The target is dynein light chain roadblock-type 1 from the obscura group.

Target sequence: MLLDAPERPPRSLRYVEDAFDQISKRRNIRDIVILNDLGHPVKSTMGHDDSVQFAGLFQAIRGRLERGMKIIDPTDELLMLRVRTKTNEVLLTPDSKITVIVVQNAQDDFQK

Starting binder sequence: MYSLRYIERGSKNKNVVALVRIGDDGDLILILAKKDDDDNITIIGRIIVNPGDDIIYELEIRSKNSYFVIRLED

Computed backbone of the complex, before any changes:
Amino acid sequence: MLLDAPERPPRSLRYVEDAFDQISKRRNIRDIVILNDLGHPVKSTMGHDDSVQFAGLFQAIRGRLERGMKIIDPTDELLMLRVRTKTNEVLLTPDSKITVIVVQNAQDDFQK
Amino acid sequence: MYSLRYIERGSKNKNVVALVRIGDDGDLILILAKKDDDDNITIIGRIIVNPGDDIIYELEIRSKNSYFVIRLED
């Protein structure tokens, strides 16, 4: 890292960097996309166009899911959405400031 | 034709019901509903869950008050 800025990043950027670093340690990770509170990618392992397409798709699902849940139970709050396809798992974890989307290899380990 | 099966449901509000069906083009459609004391079900909303071009095999939703796992089964 050749940055010569000694200052720590803002609290929100540090949270993103910490989340990214923690997730990147896993061996089965294909991609990571972190979105800001407007749903725009702020850090991603994907190409830009792929990141935007992925963000749009999952933000639409999340938004509809959150609205429906709030109508049924206004005290509820979405914590995690996981969608498994044949080859991939997509894990979406909303936070008040960011949304973390992880794409990982599918594992056939759903026994518990 | 796929069949869907709840693997685990954990909701603190027992009046909350989640129903799932497969659409004609393979989309997973989550139906959120409210059940009253007489077992009447009122549909609150429908959410289309489609992760692009792939076919969905499992959907897991965790919230503060609810937990749903839905998996396709032969």

Every structure and binding outcome described here comes from a prediction model, and none has been measured.

## Candidate 1

With E58K/E60D/I61W, predicted affinity falls sharply. In the starting design, our first template, binder E58 and E60 sit on the strand that pairs with the target's sheet, and both form salt bridges with target R82. Binder I61 rests against target helix residue L65. The candidate cannot be placed reliably, so charge reversal, a shortened acid and added bulk all remain suspects.

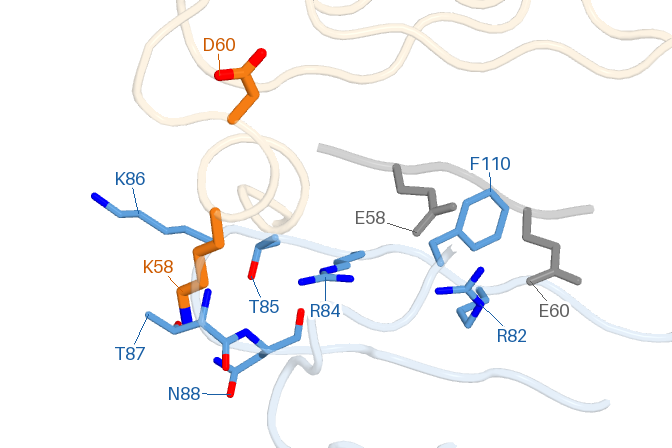
E60D and E58K overlaid on the template's pose near target R82 and R84, with old side chains gray, new ones orange and target residues blue. Throughout, dashed lines are the polar contacts of just the one model drawn; the text goes by what most predictions agree on, which may be fewer bonds.

## Candidate 2

P51W/E58W/V69F is predicted to be neutral. In a binder loop, W51 reaches target F58, I61 and V83, where proline only grazed the surface. Binder W58 gives up the salt bridge but keeps its backbone hydrogen bond to target R84 and lies against R82, R84 and E89. Binder position 69 makes no lasting contact either way. Gains and losses may cancel, and the template stays.

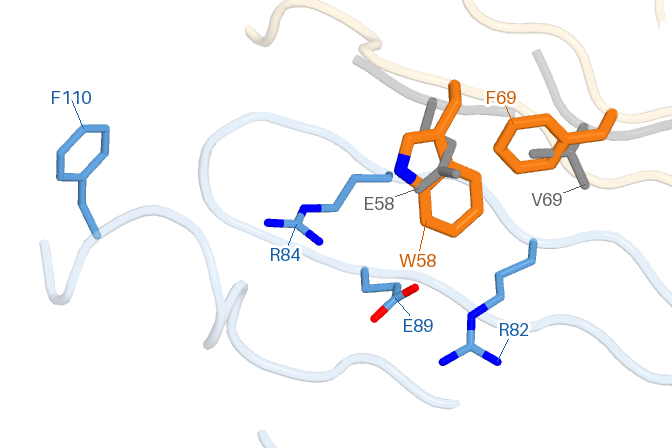
E58W and V69F with target R82, R84, E89 and F110.

## Candidate 3

P51F/N65Y leaves the modelled interface about as good as before. Binder F51 meets a hydrophobic patch of target L57, F58, V83 and V90. In another binder loop, Y65 trades asparagine's hydrogen bonds to target D73 and T75 for packing, while its backbone still bonds to D76. The extra aromatic contact brings no net gain, and neither substitution is kept.

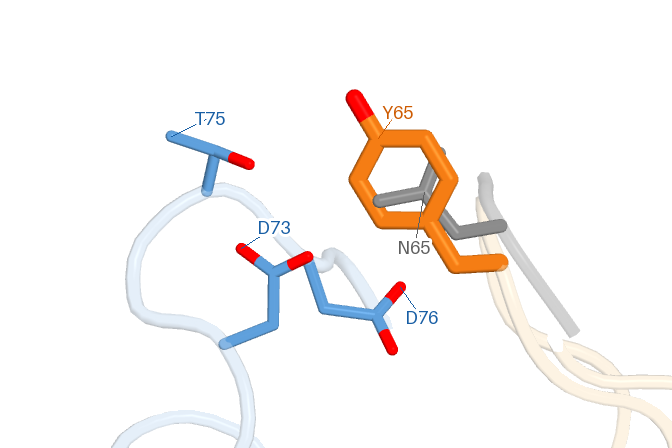
N65Y beside target D73, T75 and D76.

## Candidate 4

A33V/I48N/K64P is far less likely to bind, by the model. Binder A33 and I48 have little or no target contact in the template, whereas the backbone of binder K64 hydrogen-bonds to target D76 and E77. Proline lacks an amide hydrogen and could disrupt that pairing, though there is no dependable structure to check.

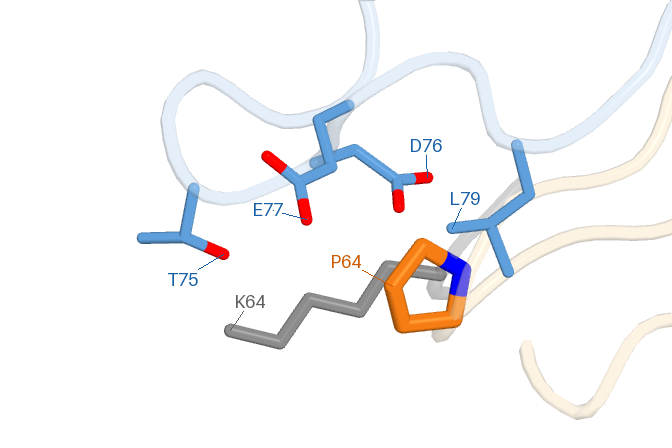
K64P near target T75, D76, E77 and L79.

## Candidate 5

V16M/I61L/R62V makes little difference to predicted affinity. Binder M16 keeps valine's contact with target I72 and adds M69, while binder L61 still meets target L65. Binder V62 preserves the backbone bonds to target L79 and M80, as suits a residue that favors strands. The set is tolerated but not adopted.

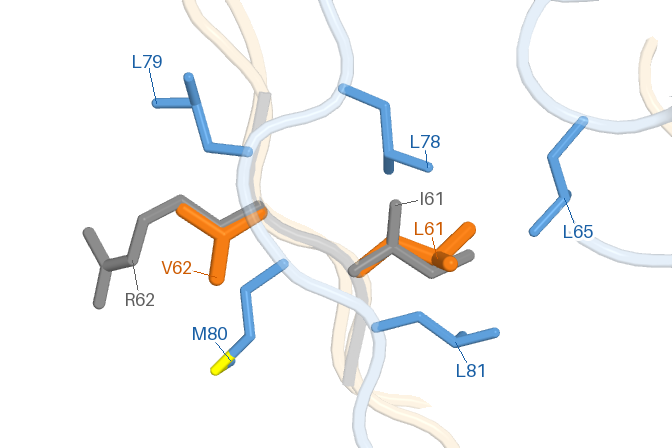
R62V and I61L with target L65, L79, M80 and L81.

## Candidate 6

The modelled interface deteriorates with N50F/L59F/R62L. In the template, binder N50 brushes target L57 and I61, binder L59 brushes L81 to V83, and binder R62 pairs with L79 and M80. The new rings may be hard to accommodate, but the candidate's placement is too uncertain to tell.

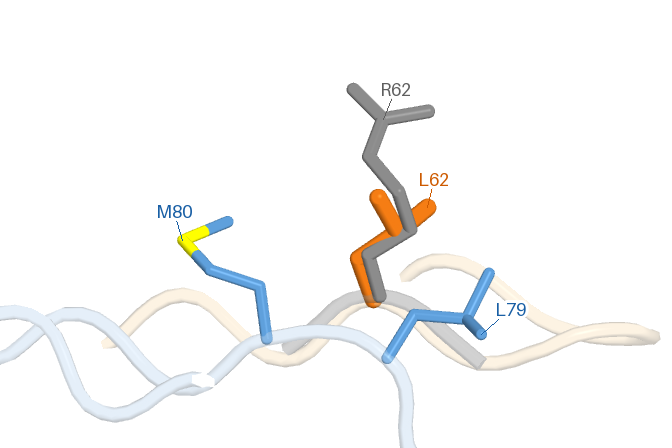
R62L beside target L79 and M80.

## Candidate 7

E58I/R62M is predicted to be strongly deleterious, and no trustworthy complex emerges. Both substitutions remove charges from the binder's pairing strand, including the acid that meets target R82. Yet each position has already lost its charge in a neutral candidate, so the cause may lie in these particular side chains or their combination.

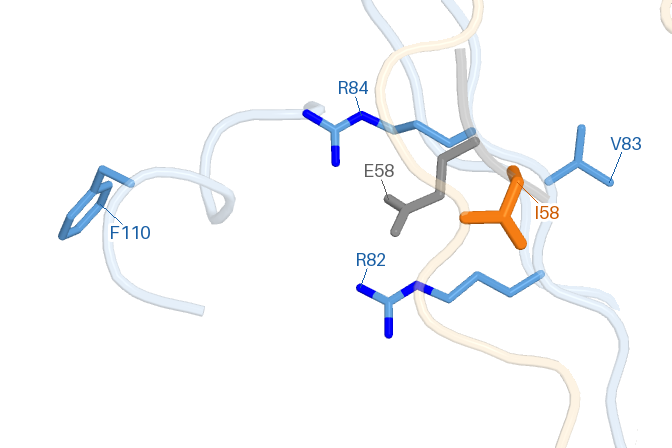
E58I near target R82, V83, R84 and F110.

## Candidate 8

Predicted affinity rises with V16M/I61L/S63T, which becomes the template. Binder M16 stays on target I72, now joined by binder K34, and binder L61 touches target L81 as well as L65. Binder T63 retains serine's hydrogen bond to target D76 and its contact with M69.

Candidate 5 shares the first two substitutions, which hints that threonine helps, perhaps by favoring the strand conformation while keeping a hydroxyl. That candidate also carries R62V, however, so the comparison is imperfect.

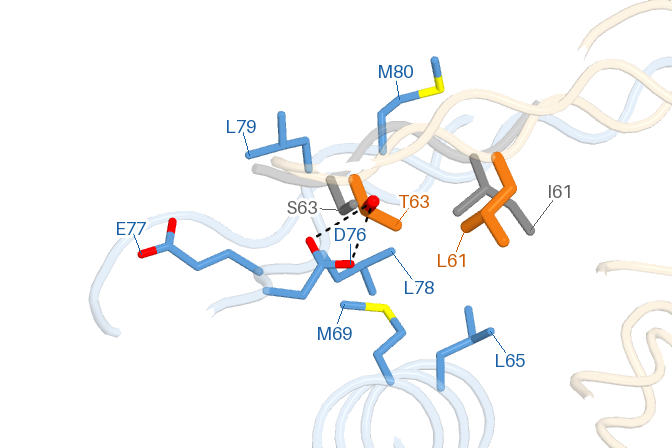
S63T and I61L with target L65, M69, D76 and L79.

## Candidate 9

G45E/V49I is predicted to be beneficial, and both substitutions carry forward. Binder G45 made no lasting contact, but glutamate at this strand position forms salt bridges with R64 and R67 on the target's helix and lies against G68. Binder I49 meets target V83, as valine did. The new charge pairing is the likelier explanation, although it is not tested alone.

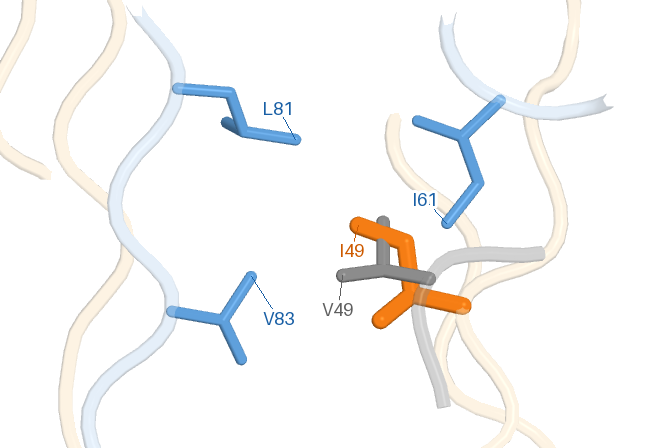
V49I near target I61, L81 and V83.

## Candidate 10

M16Y/I47Y/L61M makes the modelled interface much worse. Binder Y16 shifts from target I72 to I71. Binder Y47 gains a hydrogen bond to target R67 but loses isoleucine's contacts with I61 and L65, while binder M61 swaps target L81 for M69 and L78. Binder L32 and K34 also lose their usual partners, suggesting that the larger side chains upset the fit along the helix.

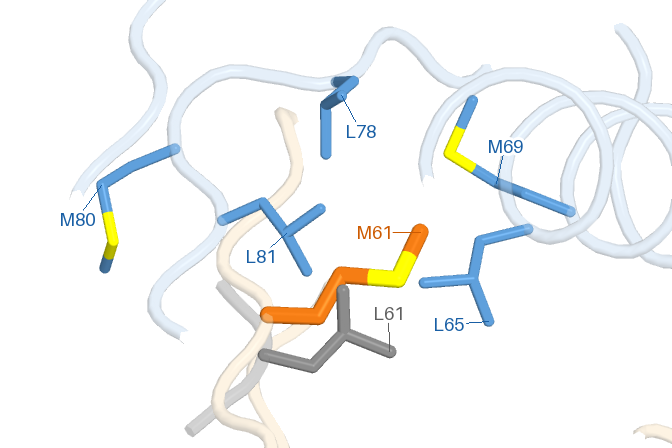
L61M among target L65, M69, L78 and L81.

## Candidate 11

L32K/N50D sends predicted affinity steeply down, leaving no reliable binding position. Binder L32 normally sits against target L65 and G68, while binder N50 only skims L57. Placing a lysine against that nonpolar stretch of helix is plausibly the greater cost.

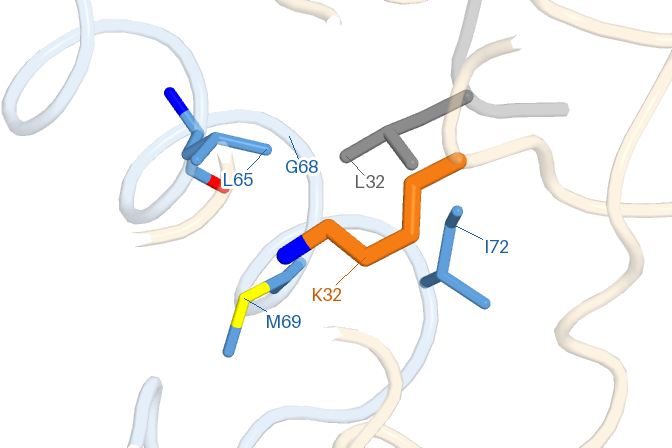
L32K overlaid on the template's pose, near target L65, G68, M69 and I72.

## Candidate 12

E8R/G10S/P51L is more likely to bind, by the model, and is the new template. Binder positions 8 and 10 have no stable target contact before or after, but L51 now reaches target F58 and V83, which proline did not. Elsewhere, binder N13 and Y57 gain hydrogen bonds to target D73 and R84, respectively.

Leucine suits the hydrophobic patch, but larger residues reached it in candidates 2 and 3 without net benefit. Indirect effects of the other two substitutions may therefore matter.

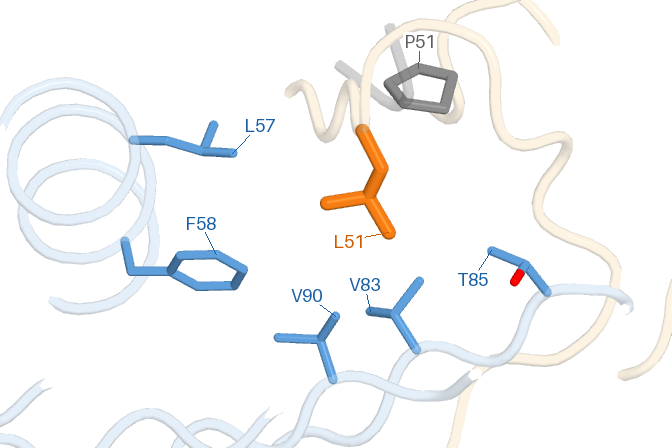
P51L with target L57, F58, V83 and V90.

## Candidate 13

With I56Y/E58H, predicted affinity holds steady, and so does the template. Binder Y56 adds target T85 to its existing V83 contact. Binder H58 loses the salt bridge to target R82 but keeps the backbone bond and lies against R84 and F110. As in candidate 2, that salt bridge appears dispensable when other contacts replace it.

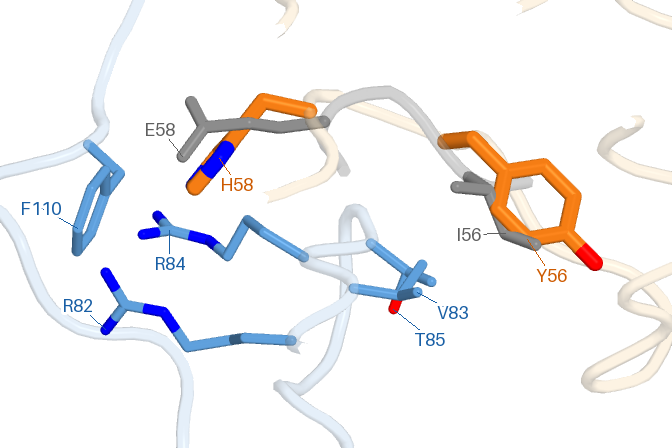
E58H and I56Y with target R82, V83, R84, T85 and F110.

## Candidate 14

D54T/E60Y/L61M is predicted to be deleterious. Binder T54 touches target T85 just as aspartate did. Binder Y60 keeps its backbone bond and packing but cannot form the salt bridge to target R82. Binder M61 extends to target L78, while binder L32 moves from target L65 to M69. Either the lost charge or the rearranged packing could be responsible.

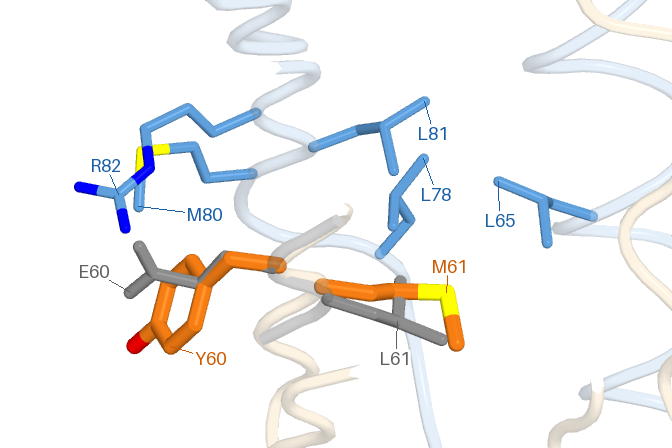
E60Y and L61M with target L65, L78, M80, L81 and R82.

## Candidate 15

The modelled interface improves with I48V/Y57D, and the pair joins the template. Binder position 48 remains marginal to the interface. Binder D57 gives up tyrosine's packing against target R84, T85 and K86, but keeps the backbone bond and forms a salt bridge with R84. Binder E58 now bridges to that arginine too. Matching the charge of this basic strand seems to be worth more than covering it with a ring.

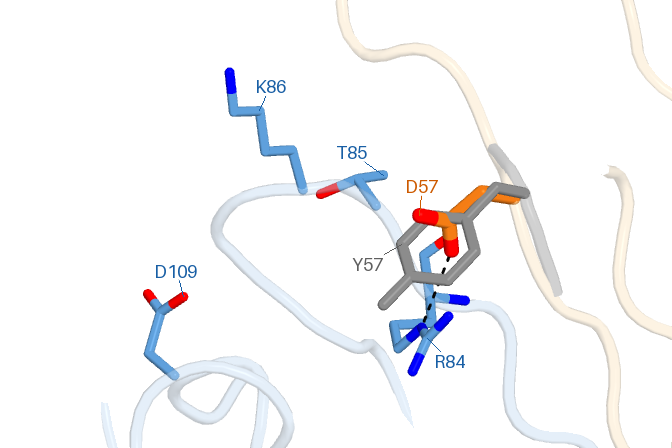
Y57D near target R84, T85 and K86.

## Candidate 16

Predicted affinity falls with M16W/R46W/I47L. Binder W16 still meets target I72, binder L47 still meets I61, R64 and L65, and binder W46 adds a backbone hydrogen bond to R64. The losses appear elsewhere, as binder I44 leaves target G68 and binder L61 leaves target L65. The new shapes may loosen the fit against the helix.

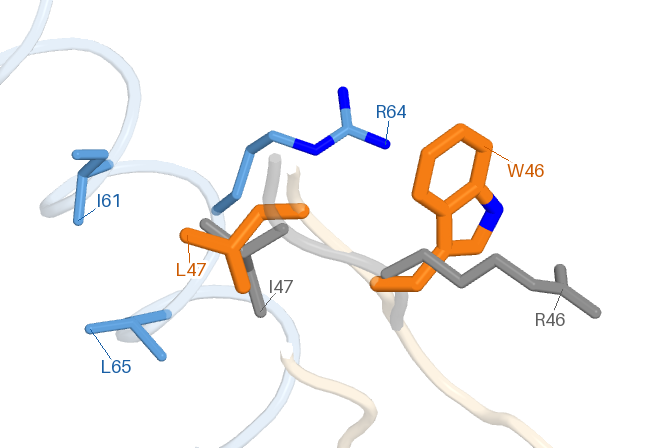
I47L and R46W beside target I61, R64 and L65.

## Candidate 17

I55T/E58Y/N65R is less likely to bind, by the model. Binder position 55 stays peripheral, and binder R65 turns a hydrogen bond with target D73 into a salt bridge. Binder Y58 lies against target R82, R84 and F110 but forfeits both of glutamate's salt bridges, and binder D57 loses its own to R84. Rings at position 58 were tolerated earlier, so replacing the acid may cost more now that it belongs to a wider charge network.

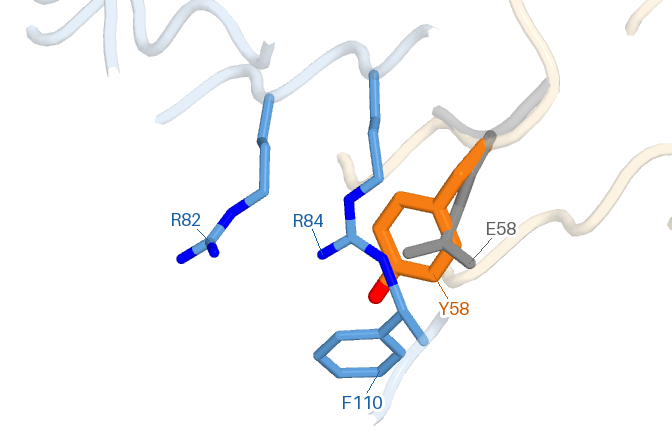
E58Y with target R82, R84 and F110.

## Candidate 18

E60D/V69P causes a large drop in predicted affinity, and the binder adopts a different pose. Binder D60 retains none of glutamate's contacts with target M80 and R82. Binder V69 only grazed R82, but proline in its strand could disturb the fold. E60D also features in candidate 1, so a side chain that is too short is another possibility.

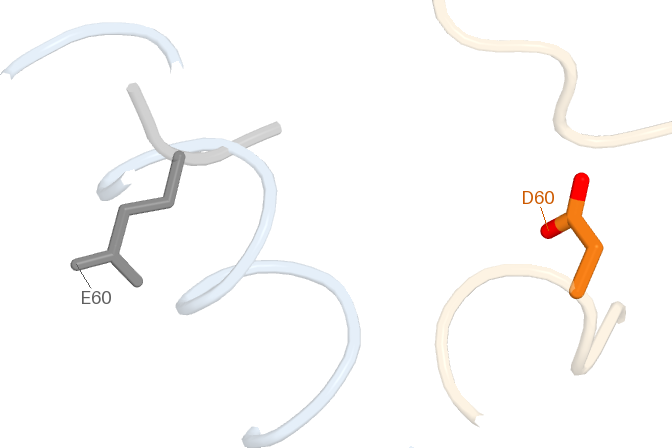
E60D with the template binder overlaid on the new pose, where no target residue is near enough to draw.

## Candidate 19

The modelled interface deteriorates badly with L59F/L61F/T63F, all on the binder's pairing strand. F59 keeps leucine's contacts with target L81 and V83, while F61 loses L81. F63 touches more of the target but sacrifices the hydrogen bond to D76, and binder N65 loses its bond to target D73. Three rings probably crowd a space that suits smaller side chains.

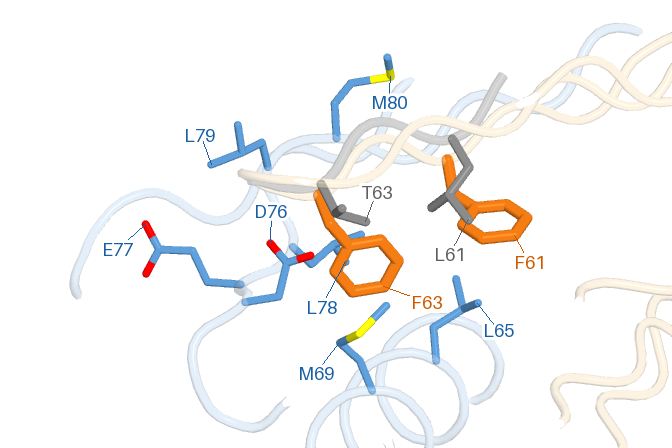
T63F and L61F among target L65, M69, D76 and L78.

## What this target wants

The best design is candidate 15, which is predicted to bind far better than the start and has a confidently modelled interface. It carries E8R/G10S/V16M/G45E/I48V/V49I/P51L/Y57D/I61L/S63T.

Final binder sequence: MYSLRYIRRSSKNKNMVALVRIGDDGDLILILAKKDDDDNITIIERIVINLGDDIIDELELRTKNSYFVIRLED

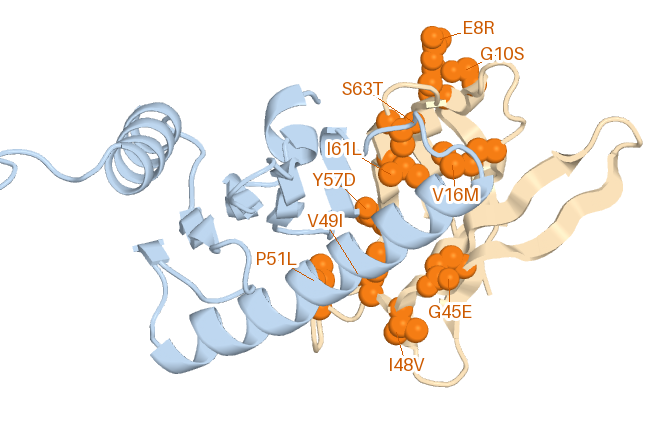
The final complex, with the target pale blue, the binder pale orange and side chains that differ from the start as orange spheres.

The predictions favor a binder whose residues 57 to 65 run along the target's strand and preceding loop, making backbone hydrogen bonds from R84 back to D76. Acids suit binder positions 57, 58 and 60, facing target R82 and R84, and position 45, facing R64 and R67. Position 58 accepts some rings, whereas every candidate replacing E60 fares worse. Small polar side chains at binder T63 and N65 engage target D76 and D73.

For the hydrophobic contacts, the model prefers medium-sized side chains. Binder M16, L32, I44 and I47 cover the target's helix from I61 to I72, while I49, L51, I56, L59 and L61 gather around target L65, L81 and V83.

The predictions argue against added bulk at binder positions 16, 47, 59, 61 and 63, a charge at 32, and proline at 64 or 69. Because substitutions always come in groups here, these preferences are inferences from combinations.